# Editing a minibinder against a cupin domain

## The starting design

The design is a 69-residue minibinder, and its target is a cupin type-2 domain-containing protein from unclassified Candidatus Tectomicrobia.

Target sequence, possibly one domain of the protein: MSGEGRPEGGRALAVNLGEMVRFVPGGISSRTVFKDERGQAILFCLAPGEDLLEHTAAHPAAVHILEGSGTFEMEGEVHPAAPGALFHLPARLPHAVRAEPGGKGLVFLLTMFFLPK

Starting binder: QNLLEYAEKYKDYFGIRIDEISEDKKNVRLTMLFKGKIKIVEIDSEEFMSALEEYSDYDELFSAIYSLQ

Backbone model:
Amino acid sequence: MSGEGRPEGGRALAVNLGEMVRFVPGGISSRTVFKDERGQAILFCLAPGEDLLEHTAAHPAAVHILEGSGTFEMEGEVHPAAPGALFHLPARLPHAVRAEPGGKGLVFLLTMFFLPK
Amino acid sequence: QNLLEYAEKYKDYFGIRIDEISEDKKNVRLTMLFKGKIKIVEIDSEEFMSALEEYSDYDELFSAIYSLQ
């Protein structure tokens, strides 16, 4: 009886995302912040002028822009990607992300919510 | 180690080339072909190995490595 109701799912975590930022020259870096059976969070760092070409994902996600500048494209519209911006993506929604050419790159946290099967 | 075994096994796998494994072996840098464009991507070695074990389809593997899955 004692011990029922304890926290479940993954391990508790405290991190500074800014200290995890890492750019690959001319490329894209992704680093998993946490992952469990219900979802994951990935830190993406796009070098200036790099992009994640239009694609879809099987799970819903929230994209939170942390540093730099660029654009986020979905539903035929181009949105500024700047610190504080947040984009919610339902599963299978086409989208693309671009870091400003000649800038400092683009850093964002992607939190994905796994759909039950 | 497991990452080196995967690198040897998959060095000629279409569309993905392992360019560098970090000194602590926690990160891998890839050159990959996605939608007709060459992309340089660095990801966690554990995520790369997990994707290789889980996905046999090239497009699914790239989606797992490259972007929002």
């Amino acid at each position: 009886m004692s011990g029922e109701g304890r926290p479940e799912g993954g391990r508790a975590l405290a991190v500074n995302l800014g200290e995890m930022v890492r750019f690959v020259p001319g490329g894209i870096s992704s680093r998993t912040v946490f992952k469990d059976e219900r979802g994951q969070a990935i830190l993406f760092c796009l070098a200036p002028g790099e992009d994640l070409l239009e694609h879809t994902a099987a799970h819903p996600a929230a994209v939170h822009i942390l540093e730099g500048s660029g654009t986020f494209e979905m539903e035929g519209e181009v949105h500024p990607a700047a610190p504080g911006a947040l984009f919610h993506l339902p599963a299978r929604l086409p989208h693309a992300v671009r870091a400003e050419p000649g800038g400092k790159g683009l850093v964002f946290l992607l939190t994905m919510f796994f759909l039950p099967k | 180690q497991n990452l080196l075994e995967y690198a040897e096994k998959y060095k000629d796998y279409f569309g993905i080339r392992i360019d560098e494994i970090s000194e602590d072996k926690k990160n891998v840098r890839l050159t990959m072909l996605f939608k007709g464009k060459i992309k340089i991507v660095e990801i966690d070695s554990e995520e790369f190995m997990s994707a290789l074990e889980e996905y046999s389809d090239y497009d699914e593997l790239f989606s797992a490595i490259y972007s929002l899955q």

Every structure and effect described here comes from computational prediction, not from a binding experiment.

The binder lays its third strand alongside a target strand, with binder I40 and E42 making backbone hydrogen bonds to target I28 and S30. Binder F34, K35, K37 and K39 gather around target L53, while the binder's third helix and tail reach target L52, H55 and F44. Salt bridges join binder K39 to target E50 and D51, binder E42 to target R22, and binder E47 to target K35.

Each mutant is built from, and compared with, the best design so far, called the baseline. Edits always refer to binder positions.

## K37->Y

Consider K37->Y. Relative to the baseline, predicted affinity is sharply lowered. Binder K37, on the third strand, packs against target L53, as the long hydrocarbon stem of lysine allows. Tyrosine replaces that flexible, charged chain with a rigid ring that may not fit. The mutant has no reliable pose, so the cause remains uncertain.

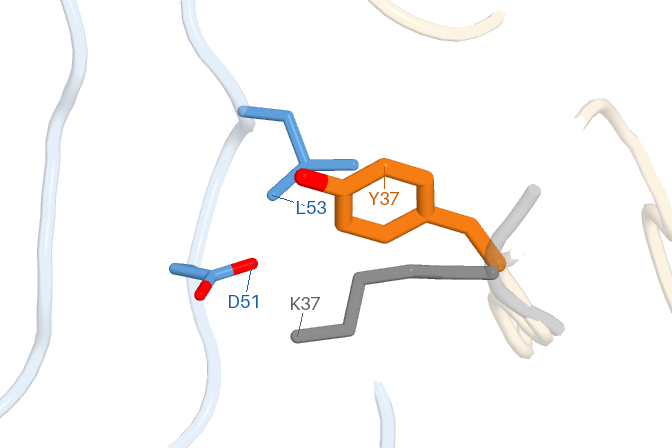
K37->Y near target D51 and L53, with the mutant laid onto the earlier pose, the old side chain gray, the new one orange and target residues blue. The close-ups each come from a single predicted structure, whose polar contacts are dashed; the discussion ignores those that don't recur across predictions.

## I40->Q

Introduce I40->Q and the model gives a decline in binding. Binder I40 pairs with target I28 through its backbone, which glutamine could also do in principle, yet the mutant cannot be placed with confidence. Isoleucine is nonpolar and favors strands, so a flexible polar replacement may support the pairing less well.

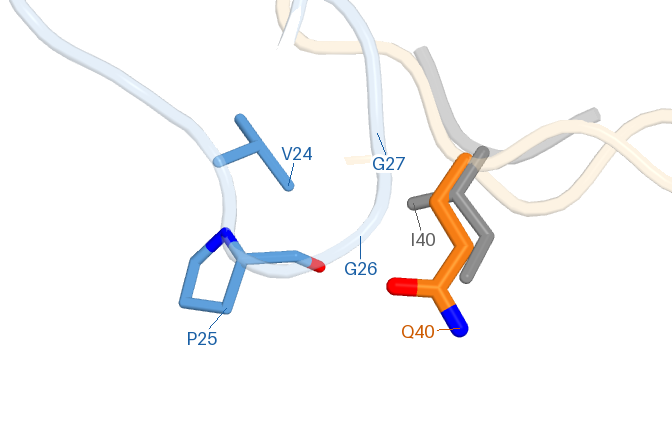
I40->Q beside target V24, P25, G26 and G27.

## K39->R + I40->S

Due to K39->R + I40->S, the modelled interaction is undermined. Binder K39 forms salt bridges with target E50 and D51, hydrogen-bonds to the D51 backbone and lies against L53. Arginine keeps the charge but has a broader tip, while serine removes most of the strand-pairing isoleucine's side chain. No trustworthy pose emerges, and the loss cannot be assigned to either edit.

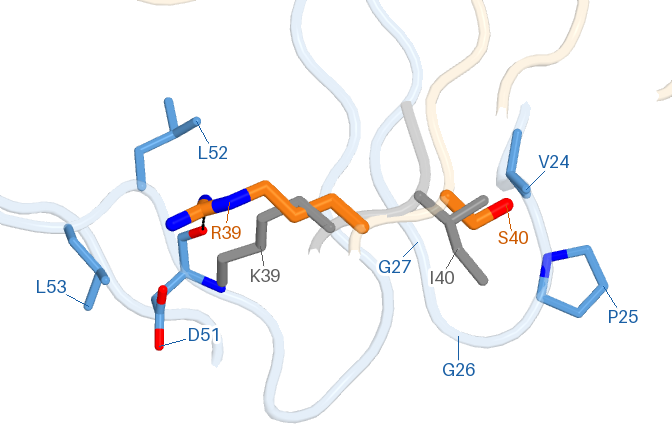
K39->R + I40->S with target V24 to G27 and D51 to L53.

## L68->G

The L68->G mutant is predicted to bind more avidly than the baseline. Binder L68, in the tail, packs against target F44, H95, F108 and L110 and makes a backbone hydrogen bond to H55. Glycine gives these up for a backbone hydrogen bond to target Q40, and binder K35 loosens its hold on target L53.

Losing so much nonpolar contact would normally be costly. Perhaps leucine fits only with strain, whereas small, flexible glycine lets the tail settle more comfortably. This mutant becomes the baseline.

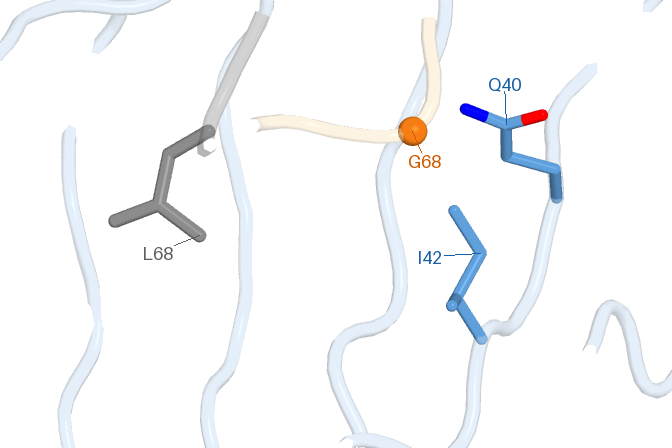
L68->G near target Q40 and I42, with the old binder laid onto the new pose.

## K35->Y

Consider K35->Y. Predicted affinity is neither raised nor lowered to any clear degree. Binder K35 sits in a loop and now only grazes target L53 and E54, and tyrosine finds no lasting contact. There seems to be little to lose here, and the baseline keeps its lysine.

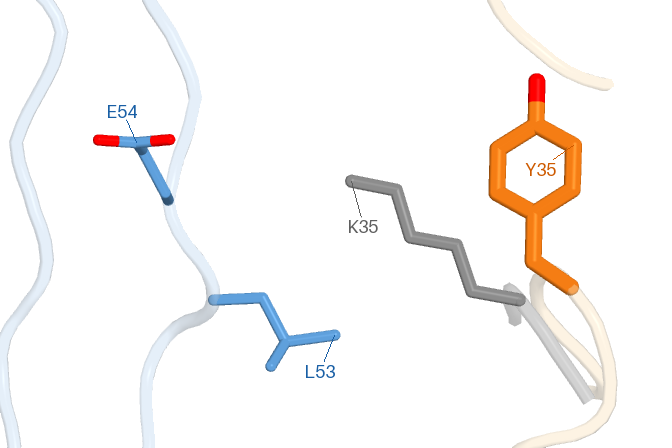
K35->Y near target L53 and E54.

## D44->L

Introduce D44->L and what you get is a predicted decline in binding. Binder D44, on the third strand, packs against target R31 and hydrogen-bonds to both the backbone and side chain of T32. Leucine's side chain cannot form such bonds and merely brushes this stretch. Binder E47 shifts over to bond with target T32 but gives up its salt bridge to target K35, suggesting that it cannot serve both partners at once.

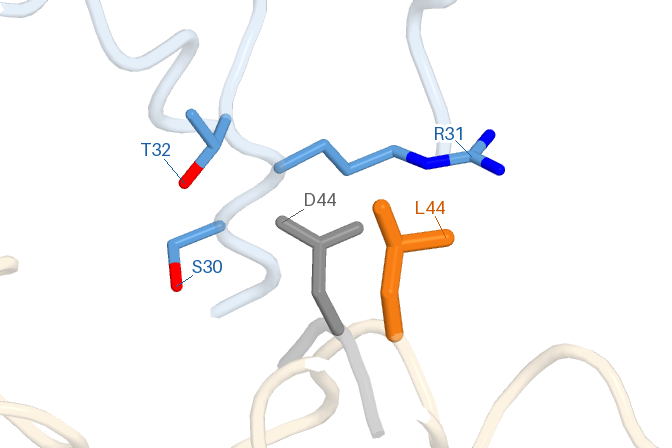
D44->L beside target S30, R31 and T32.

## E47->L + S67->D

Due to E47->L + S67->D, the interaction is expected to weaken. On the binder's second helix, leucine loses the salt bridge from E47 to target K35 and makes no stable contact in return. On the third helix, S67 has only glancing contact with target I42, F44 and M112, whereas aspartate packs against and hydrogen-bonds to target H55. The lost bridge may outweigh the new bond, or aspartate may be unwelcome near nonpolar residues. The pair does not separate these possibilities.

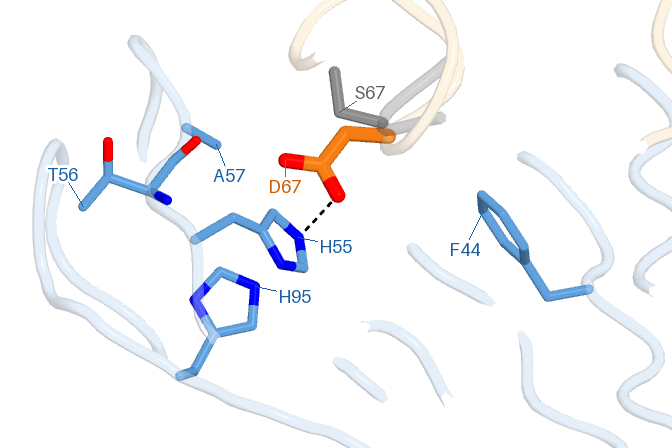
S67->D with target F44, H55, T56, A57 and H95.

## F34->L

The F34->L mutant is expected to bind less avidly than the baseline. Binder F34, on the second strand, rests against target L53. Leucine is also hydrophobic but does not maintain that contact, and binder I40 loses its packing on target G27. The reach and flat face of an aromatic ring appear to matter here.

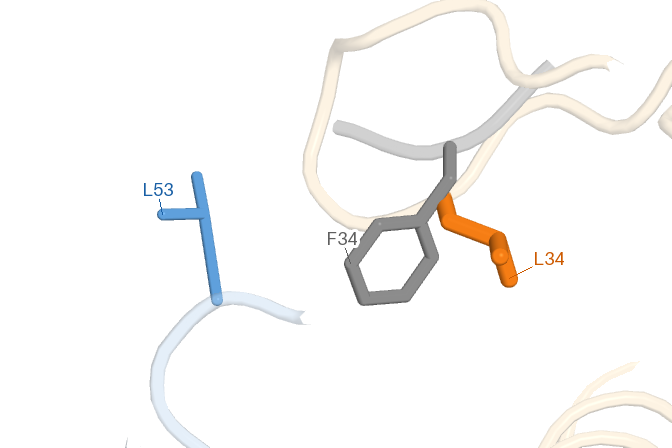
F34->L next to target L53.

## I40->T + G68->L

Consider I40->T + G68->L. Computed affinity falls far below the baseline. Binder I40 packs on target G27 and pairs with I28, while binder G68 bonds through its backbone to target Q40. The mutant has no dependable pose.

Threonine keeps isoleucine's branching but is smaller and more polar. Since the other edit reverses an earlier predicted gain, threonine cannot be given the blame alone.

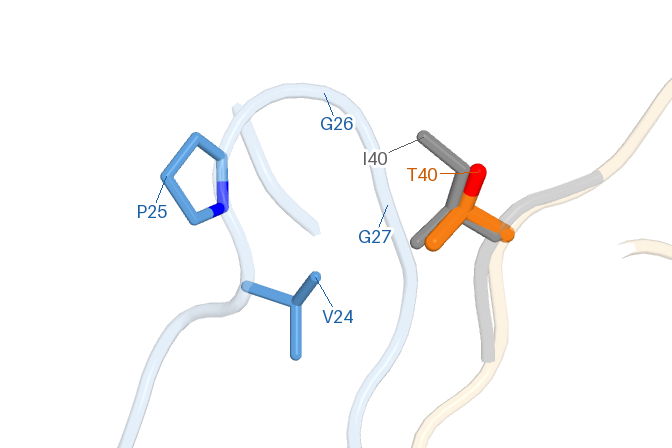
I40->T beside target V24 to G27.

## E42->Y + I43->N

Introduce E42->Y + I43->N and modelled binding declines steeply. Binder E42 pairs with the backbone of target I28 and S30, packs against R22, V24 and S29, and forms a salt bridge with R22. Its neighbor I43 hardly reaches target S30. Tyrosine removes the charge, and asparagine, a poor strand former, could unsettle the binder itself. With no reliable pose, either or both may be responsible.

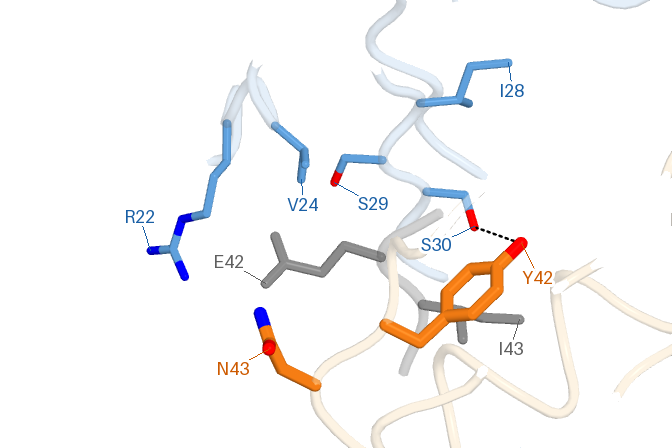
E42->Y + I43->N with target R22, V24, I28, S29 and S30.

## S67->L

Due to S67->L, the predicted interaction is reinforced. Where serine only skims the target, leucine packs against target L52 and H55, plausibly filling space that the small polar residue leaves open. The gain comes despite several losses: binder K39's salt bridge to target E50, binder D44's packing on target R31, and binder Y66's hydrogen bond to the target L53 backbone. The baseline now carries L67 and G68.

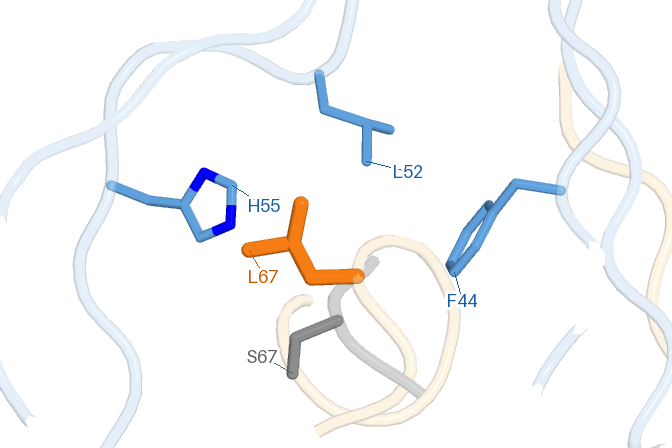
S67->L with target F44, L52 and H55.

## G68->L

The G68->L mutant is predicted to bind less avidly than the baseline. The restored leucine packs on target I42 and F44, but the backbone bond to target Q40 disappears, and binder F34 loses contact with target L53. Bulk in the tail may shift how the rest of the binder sits. Glycine is thus preferred to leucine whether position 67 holds serine or leucine.

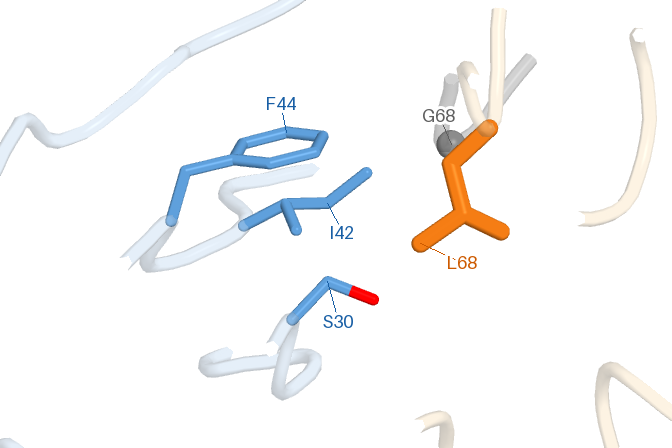
G68->L near target S30, I42 and F44.

## D44->N

Consider D44->N. Predicted affinity is greatly lowered. Asparagine has nearly the shape of aspartate, but exchanges one oxygen for a hydrogen-donating nitrogen and loses the charge. Both hydrogen bonds to target T32 vanish, leaving a faint contact with S30. Binder E47 again leaves target K35 for T32, and binder Y66 regains its bond to the target L53 backbone.

Taken with D44->L, this suggests that the site needs the carboxylate itself. The contacts do not explain why the subtler edit costs so much.

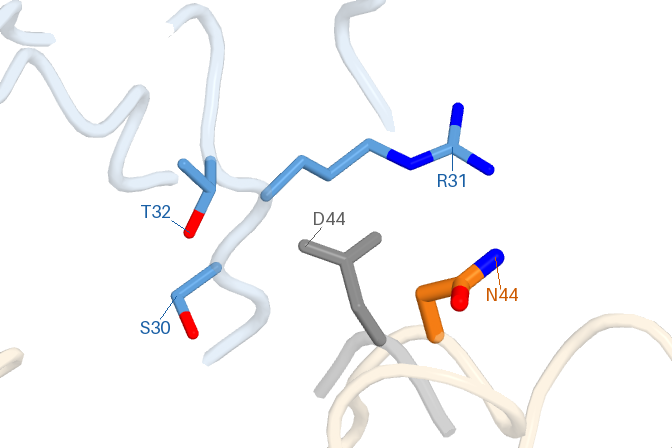
D44->N beside target S30, R31 and T32.

## L67->M

Introduce L67->M and there is no real shift in predicted binding. Methionine retains the contact with target H55 and packs on L53 in place of L52. The site seems to accept either nonpolar side chain of about this size. Leucine stays in the baseline.

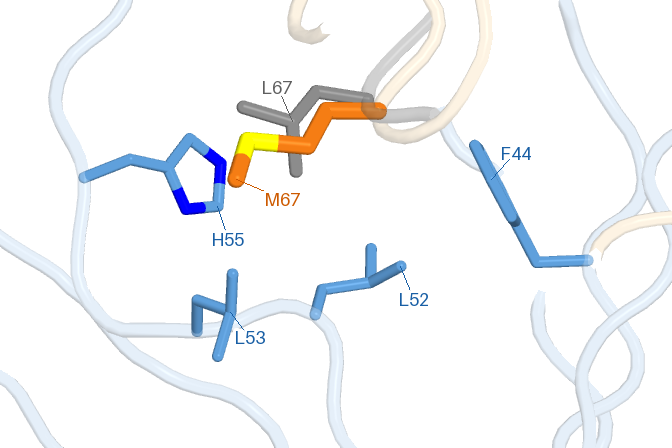
L67->M with target F44, L52, L53 and H55.

## E42->T

Due to E42->T, the modelled interaction is severely undermined. Threonine preserves the backbone pairing with target I28 and S30 and the packing on V24 and S29, but loses the salt bridge and packing with R22. Binder R29 also moves away from target R22 and V24. Binder K39 and Y66 recover their bonds to target E50 and L53, respectively, without making up the loss.

Because the strand pairing survives, the likeliest explanation is that target R22 needs an acidic partner.

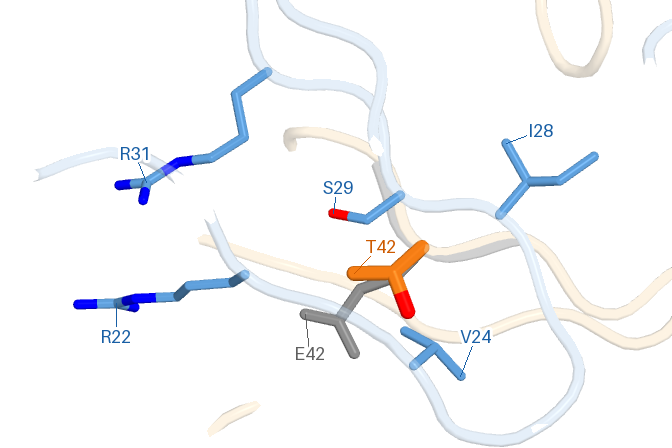
E42->T with target R22, V24, I28, S29 and R31.

## L67->R

The L67->R mutant is expected to bind far less avidly than the baseline. Arginine hydrogen-bonds to the backbone of target T56 but abandons the packing on L52 and H55. Binder K39 gains polar bonds to target E50 and D51 while leaving L53, and binder Q69 loses contact with target A57. A long, charged residue seems poorly suited to a spot where leucine and methionine pack well.

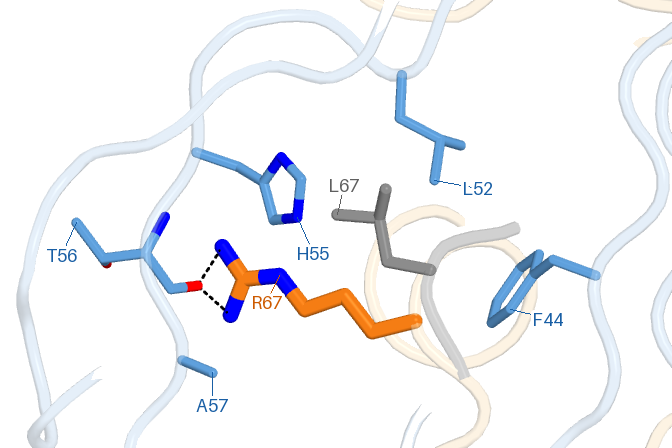
L67->R with target F44, L52, H55, T56 and A57.

## E20->K + F34->Y

Consider E20->K + F34->Y. Relative to the baseline, predicted affinity is raised. Binder E20, on the first strand, has no persistent target contact, and lysine puts a positive charge near target R22, which would ordinarily be unfavorable. Y34 keeps an aromatic ring against target L53 and adds a hydroxyl. These contacts do not explain the gain, and neither edit can be credited alone. Both are carried forward.

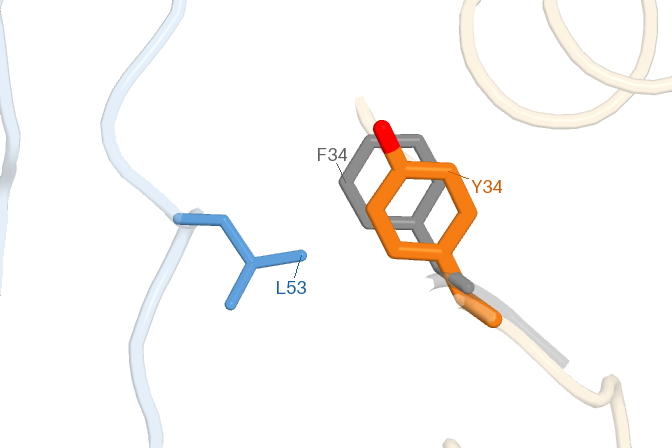
F34->Y next to target L53.

## The final design

The best design combines E20->K + F34->Y + S67->L + L68->G. It has a confidently modelled interface and is predicted to bind far better than the starting design.

Final binder: QNLLEYAEKYKDYFGIRIDKISEDKKNVRLTMLYKGKIKIVEIDSEEFMSALEEYSDYDELFSAIYLGQ

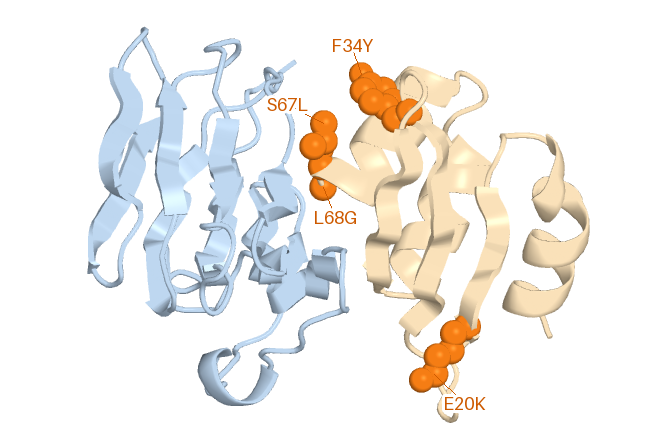
The whole final complex, with the target pale blue, the binder pale orange and side chains that differ from the start as orange spheres.

## What this target wants from a binder

The predictions favor a binder strand paired with target I28 and S30 and supported by acidic side chains: E42 for target R22, and D44 for target T32. Binder E47 and K39 add salt bridges to target K35 and D51, though neither is edited alone. Isoleucine is favored at binder position 40, where every mutant with a polar replacement fares worse.

Around target L52, L53 and H55, the predictions favor nonpolar packing: an aromatic ring at binder position 34 and leucine or methionine at 67, alongside binder F62 and Y66. Position 68 does better with glycine, while binder position 35 tolerates either lysine or tyrosine.

The changes to avoid, according to these predictions, are loss of the carboxylate at binder position 42 or 44, tyrosine at 37, leucine at 34 or 68, and arginine at 67.